Scientist: The target is a TetR/AcrR family transcriptional regulator from Pectobacteriaceae.

Target sequence: MPPRSNEKLLKELAAAISSHPRATLQELAELVSVSKATLYRNFGTREELVLAVITVAEDAVKDIIQDIEKYVADSSLEVGIVFNAIVREHFNNKEFLMLYCHNQSDAGKAYLNLYTQSLNDFFHKWQKNNFFRVDISCTELTELFISIVYGMIESVCQKRVAEVKVEEIIRLFFFHGSINNLKI

Starting binder sequence: GPSERARRRARTKAALRDAEADLARAERQLRRIDNGEGEEDDEEEREITLGWIAELRRHIRNLRRELRQ

The predicted pose of the binder on its target:
Amino acid sequence: MPPRSNEKLLKELAAAISSHPRATLQELAELVSVSKATLYRNFGTREELVLAVITVAEDAVKDIIQDIEKYVADSSLEVGIVFNAIVREHFNNKEFLMLYCHNQSDAGKAYLNLYTQSLNDFFHKWQKNNFFRVDISCTELTELFISIVYGMIESVCQKRVAEVKVEEIIRLFFFHGSINNLKI
Amino acid sequence: GPSERARRRARTKAALRDAEADLARAERQLRRIDNGEGEEDDEEEREITLGWIAELRRHIRNLRRELRQ
């Protein structure tokens, strides 16, 4: 069989830690189909491995923040492209995001505020351009986005929905709404 | 305030030193594998070690960025 990519291994470890927070190093190794010796040589003790994967998850959040800031600053980008890129980055990092949300340190809470602010800036920018409705605040749009995206991430992770076309479902619901041409 | 900023920077510098030490260890592990000193399944372990090096470099870049702010 071909070797497994390390990106896949780290995501599998994140999912395993999230699902089995008390698993031993041996149990984690079994869950990800890697020898305990290989995990130990690369990451150390169970406690060191868990800290390493949480650190990777925190870095994933930092990268999402930085990318949103870049998209908002780039006047050449069209809102649909930016929205799709933001959603895709969340799903590409879903295992890390789920781990991060349930394992924040006190220091990690600062990145949560920056993350929320980056989304507020995104919605605010395109409210000013009359793309997003202005009768719902950028803060409320951010909370809707977080609720929808993280709800769908959890559903995909628990196999309640297929990952295929989840980005399209989110775009359809969020941009075009669920109301079938009826006025409220 | 200023003293909280100084404490945060000190923590970031300590984290950077730890990450640099971890990177050096991972690079030594890769050299051991490439010199034939590794265990069975050297190809998979090599991929794991390379990926861990990449993540440590990403982490170091993020820490260095924080210190420049």
């Amino acid at each position: 069989m071909p070797p497994r990519s390390n990106e896949k291994l780290l995501k599998e470890l994140a999912a395993a830690i999230s699902s089995h927070p008390r698993a031993t190093l041996q149990e984690l190794a079994e869950l990800v189909s890697v020898s305990k010796a290989t995990l130990y040589r690369n990451f150390g003790t169970r406690e060191e491995l868990v800290l390493a994967v949480i650190t990777v998850a925190e870095d994933a959040v930092k990268d999402i923040i930085q990318d949103i800031e870049k998209y908002v600053a780039d006047s050449s980008l069209e809102v649909g492209i930016v929205f799709n890129a933001i959603v895709r980055e969340h799903f590409n990092n879903k295992e890390f995001l789920m781990l991060y949300c349930h394992n924040q340190s006190d220091a990690g809470k600062a990145y949560l505020n920056l993350y929320t602010q980056s989304l507020n800036d995104f919605f605010h920018k395109w409210q000013k351009n009359n793309f997003f409705r202005v009768d719902i605040s950028c803060t409320e749009l951010t909370e809707l986005f977080i609720s929808i995206v993280y709800g769908m991430i959890e559903s995909v992770c628990q196999k309640r929905v297929a990952e295929v076309k989840v980005e399209e479902i989110i775009r359809l619901f969020f941009f075009h709404g669920s109301i079938n041409n009826l006025k409220i | 305030g200023p003293s909280e900023r100084a404490r945060r920077r000190a923590r970031t510098k300590a984290a950077l030193r730890d990450a640099e030490a971890d990177l050096a260890r991972a690079e030594r592990q890769l050299r051991r594998i490439d010199n034939g000193e590794g265990e069975e399944d050297d190809e998979e372990e090599r991929e794991i070690t390379l990926g861990w090096i990449a993540e440590l470099r990403r982490h170091i870049r993020n820490l260095r960025r924080e210190l420049r702010q």

Colleague: Every structure and every effect on binding here comes from computation rather than experiment.

Scientist: If the binder carried E to P at position 44 and E to G at position 66, would it bind more strongly?

Colleague: No, predicted binding weakens sharply. Both sit in the binder's second helix, where E44 only grazes target R4 and V34, while E66 forms a salt bridge with target K62 and a hydrogen bond to Y111. The variant has no reliable pose. Proline and glycine both tend to destabilize helices, so either could be responsible.

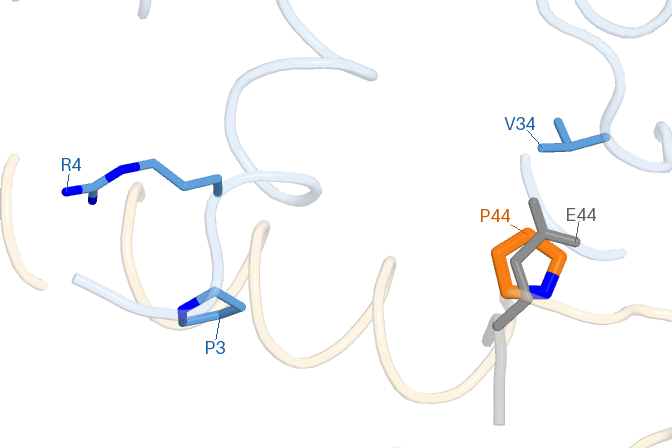
E to P at binder position 44 near target P3, R4 and V34, with the old side chain gray, the new one orange and target residues blue. These views use one predicted model apiece and draw its polar contacts as dashes; the text counts only contacts that most of the models share.

Scientist: Can you tell me whether E to L at position 47 damages the interface?

Colleague: Yes, predicted binding suffers badly. E47, in the second helix, just brushes target P3, R4 and N6, and with leucine the binder finds no convincing placement. Such faint contacts don't explain so large a loss.

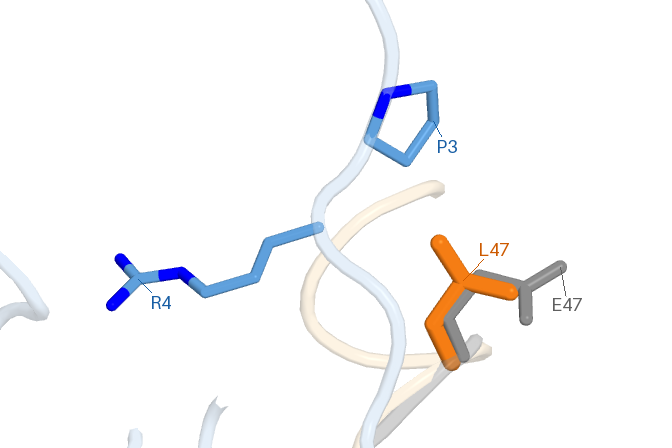
E to L at position 47, overlaid on the earlier pose beside target P3 and R4.

Scientist: Give me a call on H to K at position 59: keep, cut, or indifferent?

Colleague: Cut; modelled binding is far worse. H59, in the second helix, rests against target T55 and D59 and hydrogen-bonds to that aspartate. Lysine could pair with an acid, yet no dependable pose emerges. The compact ring probably fits in a way a flexible chain cannot.

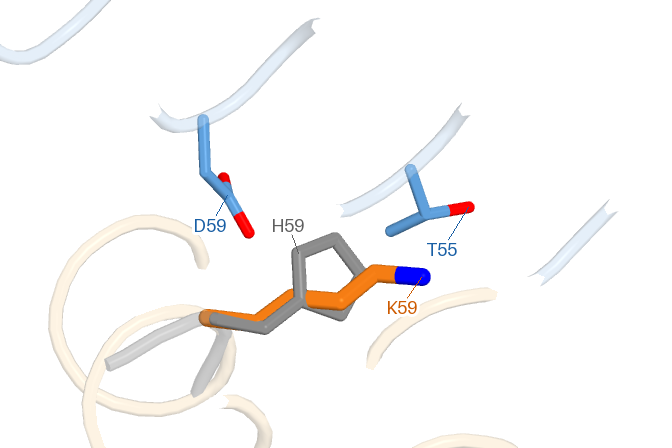
H to K at position 59, overlaid on the earlier pose beside target T55 and D59.

Scientist: Does N to S at position 62 make the binder less effective?

Colleague: Yes, much less effective in the prediction. N62, a turn further along, hydrogen-bonds to target D59 and leans on K62. The serine variant has no trustworthy pose, perhaps because its side chain is too short to reach them.

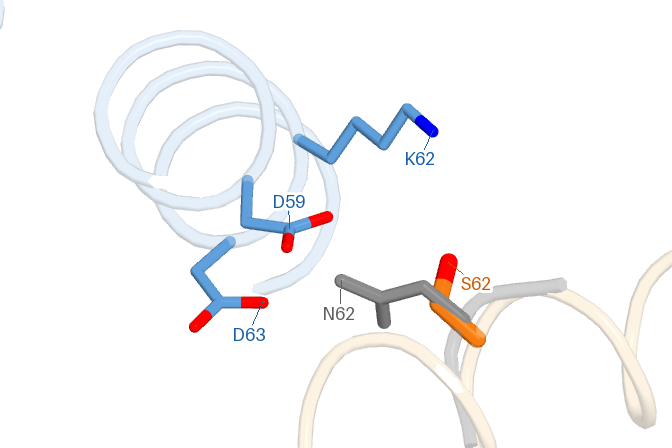
N to S at position 62, overlaid on the earlier pose beside target D59, K62 and D63.

Scientist: With E to K at position 39, would binding get stronger?

Colleague: No, it is predicted to stay about the same. E39 lies in the loop between the binder's helices and hardly reaches target R41. Lysine makes no lasting contact, which may be why reversing the charge matters so little.

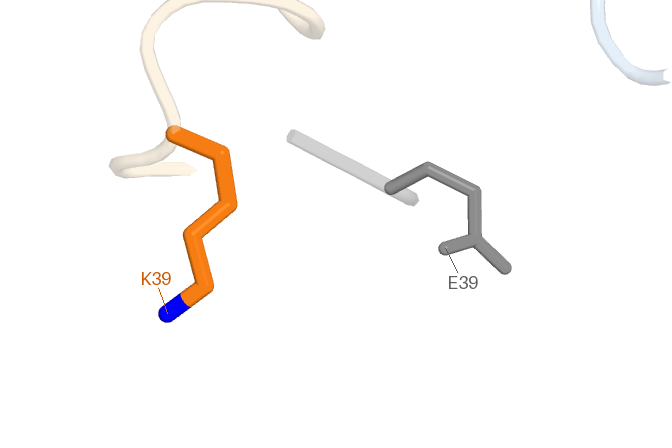
E to K at position 39, with the old binder overlaid on the new pose and no target residue close enough to draw.

Scientist: Does E to R at position 39 harm the interface?

Colleague: No, predicted binding holds. Arginine also gives up the faint touch on target R41 and finds no regular partner. The starting sequence remains the working design.

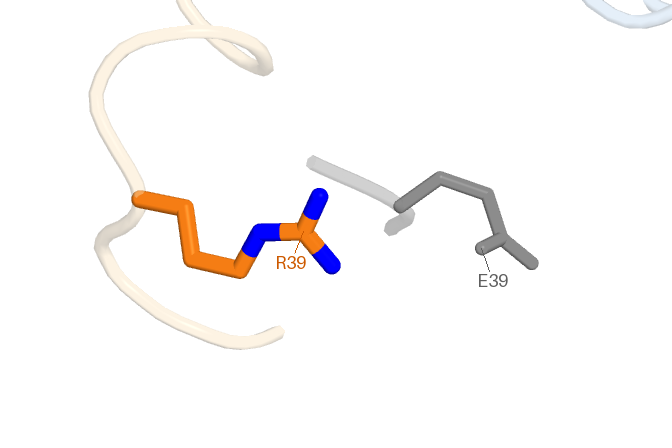
E to R at position 39, with the old binder overlaid on the new pose and no target residue within drawing range.

Scientist: Keep, cut, or indifferent on E to Q at position 45?

Colleague: Cut; computed binding falls steeply. E45, early in the second helix, lies against target T38 and forms a salt bridge with R41. Glutamine retains only a hydrogen bond to R41. Since the two side chains are nearly the same size, the negative charge seems to be what counts.

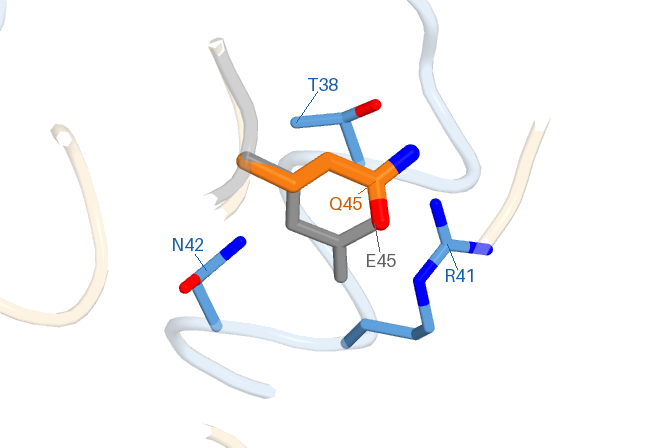
E to Q at position 45, with target T38, R41 and N42.

Scientist: Do E to K at position 45 and E to L at position 55 make the binder less effective?

Colleague: Yes, it is predicted to be less effective. K45 still meets target T38 but loses the bridge to R41. In the middle of the second helix, L55 extends the glutamate's contact with target L10 to A52 and V56. The pose shifts: binder E44 picks up target V34 and S35, while binder E66 loses its hydrogen bond to Y111. The lost bridge is a plausible cause, but the mutations' effects can't be separated.

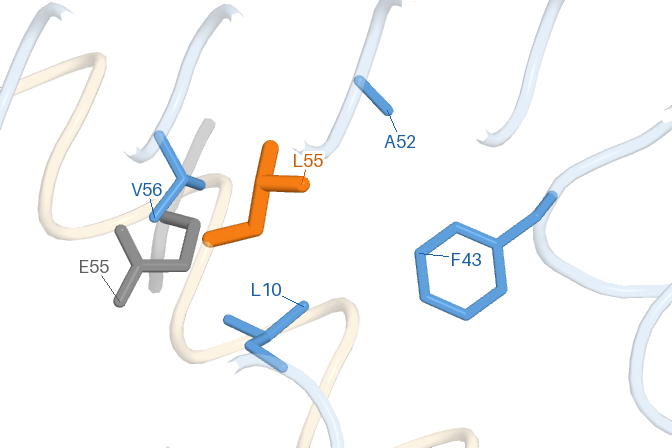
E to L at position 55, with target L10, F43, A52 and V56.

Scientist: Would E to D at position 39, H to K at position 59 and N to E at position 62 strengthen binding?

Colleague: No, predicted binding becomes far weaker. No reliable pose remains to show what replaces the hydrogen bonds from binder H59 and N62 to target D59. K59 was already damaging alone, and E62 might repel that aspartate. The loop mutation's share is unknown.

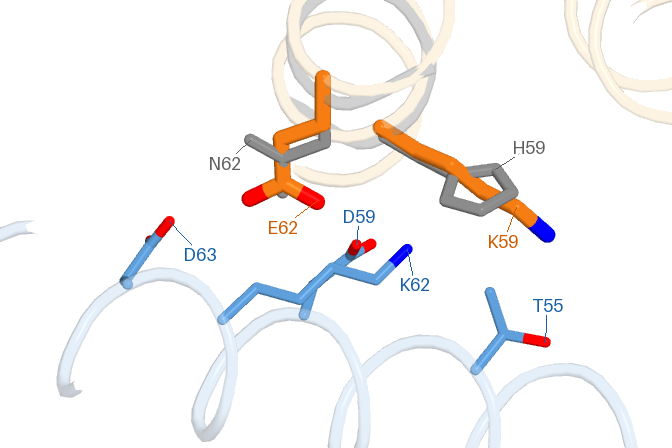
H to K at position 59 and N to E at position 62, overlaid on the earlier pose beside target T55, D59, K62 and D63.

Scientist: Can you tell me whether Q to R at position 29 with G to T at position 51 hurts the interface?

Colleague: Yes, modelled binding suffers greatly. Q29, in the first helix, skims target R41, and G51, in the second, skims target N6. The variant has no convincing placement. Arginine might repel R41, or threonine might crowd a space that glycine leaves open.

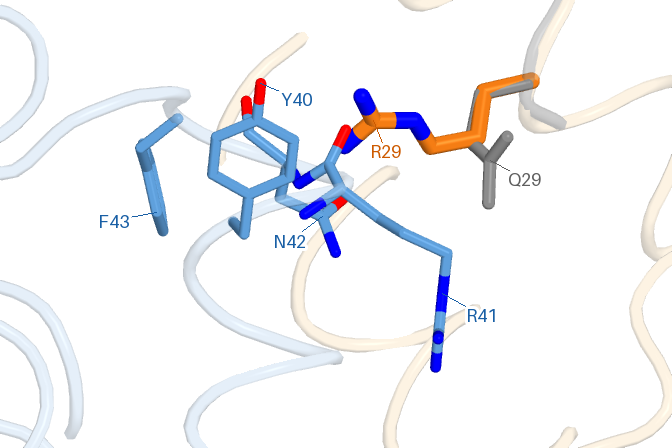
Q to R at position 29, overlaid on the earlier pose beside target Y40, R41, N42 and F43.

Scientist: What's your call on E to D at position 39 with R to L at position 58?

Colleague: Cut; expected binding is much worse, and the pose becomes uncertain. R58, in the second helix, forms a salt bridge with target D63 that leucine cannot make. Position 39 has tolerated other changes, so I suspect 58, though this trial doesn't isolate it.

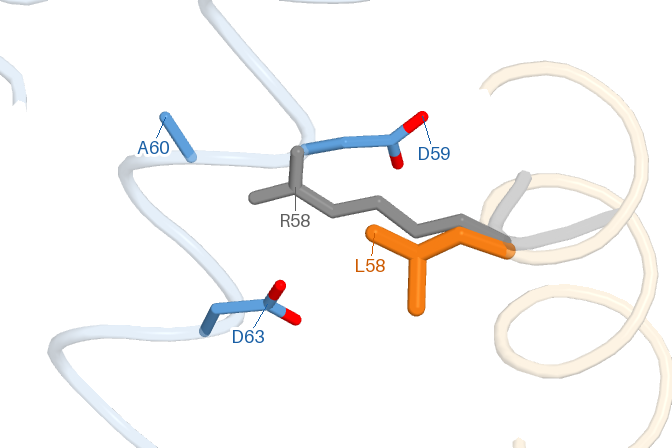
R to L at position 58, overlaid on the earlier pose beside target D59, A60 and D63.

Scientist: Does T to I at position 12 make the binder less effective?

Colleague: No, it is predicted to be more effective, and I12 enters the working design. Neither residue makes lasting contact with the target from this spot in the first helix, so contacts don't explain the gain. Isoleucine may steady the binder's own fold.

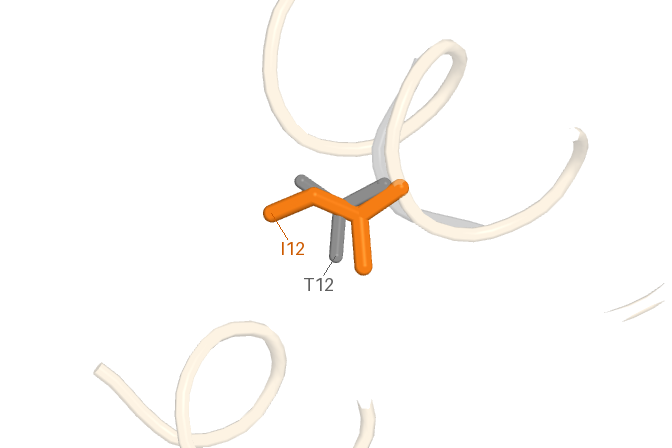
T to I at position 12, with no target residue near enough to draw.

Scientist: If the binder carried R to F at position 58, would binding strengthen?

Colleague: No, predicted binding drops heavily. The salt bridge to target D63 is no longer possible, and no dependable pose appears. As with leucine, a hydrophobic side chain seems a poor match for this acidic spot.

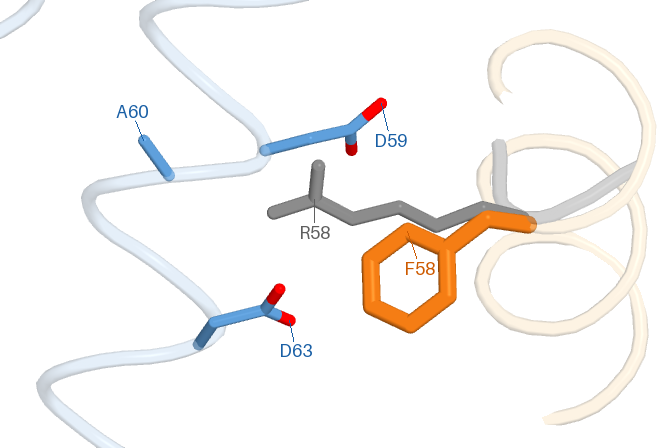
R to F at position 58, overlaid on the earlier pose beside target D59, A60 and D63.

Scientist: Do D to F at position 22 and D to E at position 34 damage the interface?

Colleague: No, predicted binding benefits, and both join the working design. Neither first-helix aspartate had a steady partner. E34 still has none, but F22 nestles against target E48, L51 and A52. Binder R11 now reaches target A107, and binder R25 lies along target R41 and hydrogen-bonds to the backbone of Y40. Meanwhile binder E45 loses its contact with target T38, and binder I48 leaves target N42 and F43. Covering nonpolar surface with the ring is the likeliest explanation, though F22 isn't tested alone.

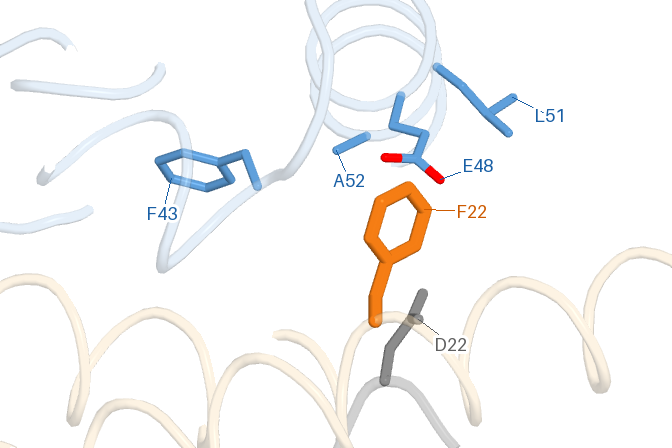
D to F at position 22, with target F43, E48, L51 and A52.

Scientist: Keep, cut, or indifferent on E to D at position 44?

Colleague: Indifferent; computed binding is flat, so E44 stays. In the current working design it forms a salt bridge with target R4. The shorter aspartate only grazes P3 and R4, and binder E43 loses contact with P3. These contacts apparently contribute little.

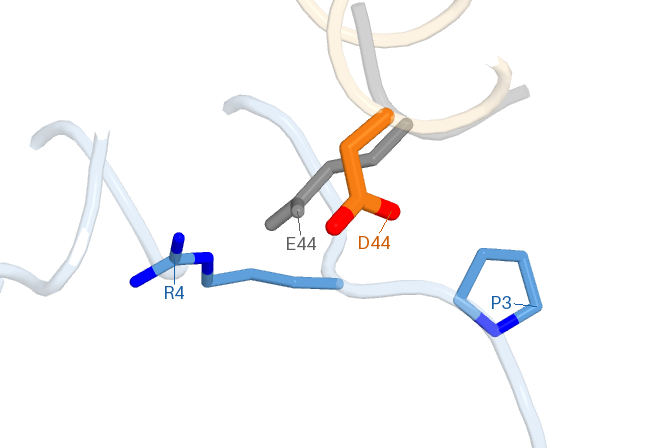
E to D at position 44, with target P3 and R4.

Scientist: Do Q to N at position 29, E to F at position 44 and E to A at position 47 make the binder less effective?

Colleague: No, more effective by prediction, and all three go into the working design. N29 stays against target R41 but drops the hydrogen bond glutamine had been making. F44 trades the bridge to target R4 for nonpolar contact with V34. Alanine at 47 gives up the glutamate's contact with target P3, which binder E43 also leaves. Binder E45 regains target T38 and hydrogen-bonds to it. No single mutation can take the credit from this trial.

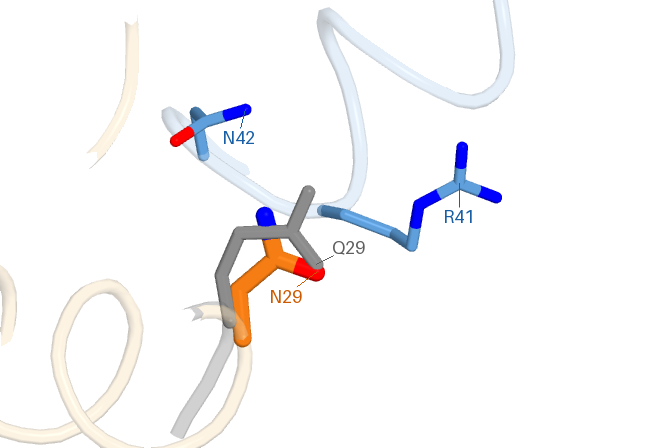
Q to N at position 29, with target R41 and N42.

Scientist: Would F to E at position 44 with A to E at position 47 strengthen binding?

Colleague: No, predicted binding is about level, so the working design stands. E44 swaps target V34 for the R4 bridge again, and E47 returns to target P3. The two arrangements look interchangeable, which points to N29, the mutation left in place, as a source of the previous gain.

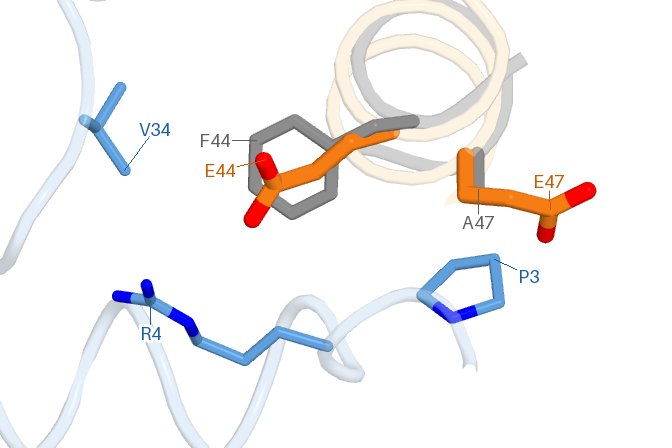
F to E at position 44 and A to E at position 47, with target P3, R4 and V34.

Scientist: Can you tell me whether N to Q at position 29, F to E at position 44 and E to Y at position 55 damage the interface?

Colleague: No, modelled binding holds, and the working design is unchanged. Q29 recovers its hydrogen bond to target R41, and E44 its bridge to R4. E55 had been sitting near the like charge of target D59, whereas tyrosine hydrogen-bonds to it and rests on V56. However, binder E45 loses target T38, and binder R58 loses its bridge to D63. Gains and losses may cancel.

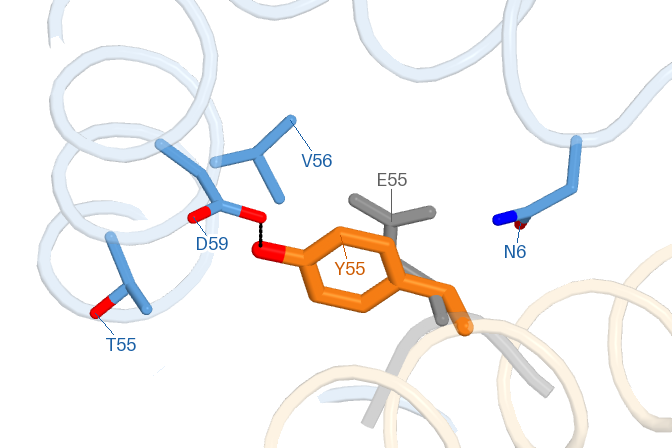
E to Y at position 55, with target N6, T55, V56 and D59.

Scientist: Which design comes out best overall?

Colleague: The working design with I12, F22, N29, E34, F44 and A47. Its predicted binding is far better than the starting binder's, and its interface is modelled with confidence.

Final sequence: GPSERARRRARIKAALRDAEAFLARAERNLRRIENGEGEEDDEFERAITLGWIAELRRHIRNLRRELRQ

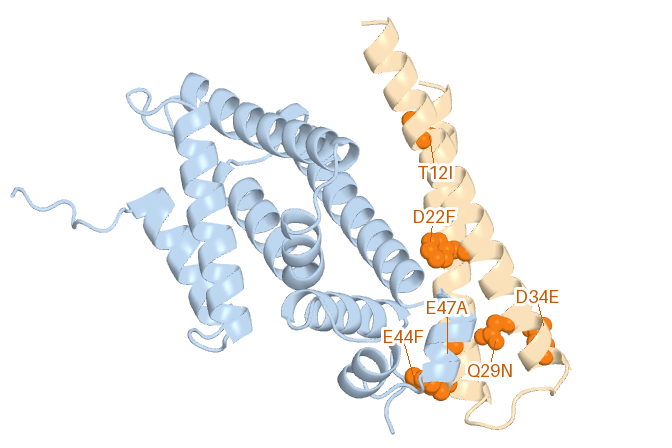
The whole final complex, with the target pale blue, the binder pale orange and side chains that differ from the start as orange spheres.

Scientist: So what does this target want from a binder?

Colleague: The predictions favor a nonpolar center surrounded by matched polar groups. Binder W52 covers target L10, F43, A52 and V56, binder I48 meets target L9, and binder F22 lies on target L51 and A52. Around them, binder T49 hydrogen-bonds to target N42, R25 pairs with target E48, E66 with target K62, and R11 reaches target Y111. Of these, only 22 and 66 were varied, and neither alone.

The clearest predicted preferences are an acid at binder position 45 for target R41, arginine at 58 for target D63, and histidine at 59 and asparagine at 62 near target D59, although the N62 contact isn't seen in the final model. Isoleucine at 12 is favored, as is asparagine at 29, less certainly. Position 39 accepts either charge, and 44 accepts an acid or phenylalanine.

The predictions argue against removing the negative charge at 45, hydrophobic residues at 58, lysine at 59, serine at 62 and leucine at 47. Proline at 44 with glycine at 66, and arginine at 29 with threonine at 51, are also disfavored as pairs.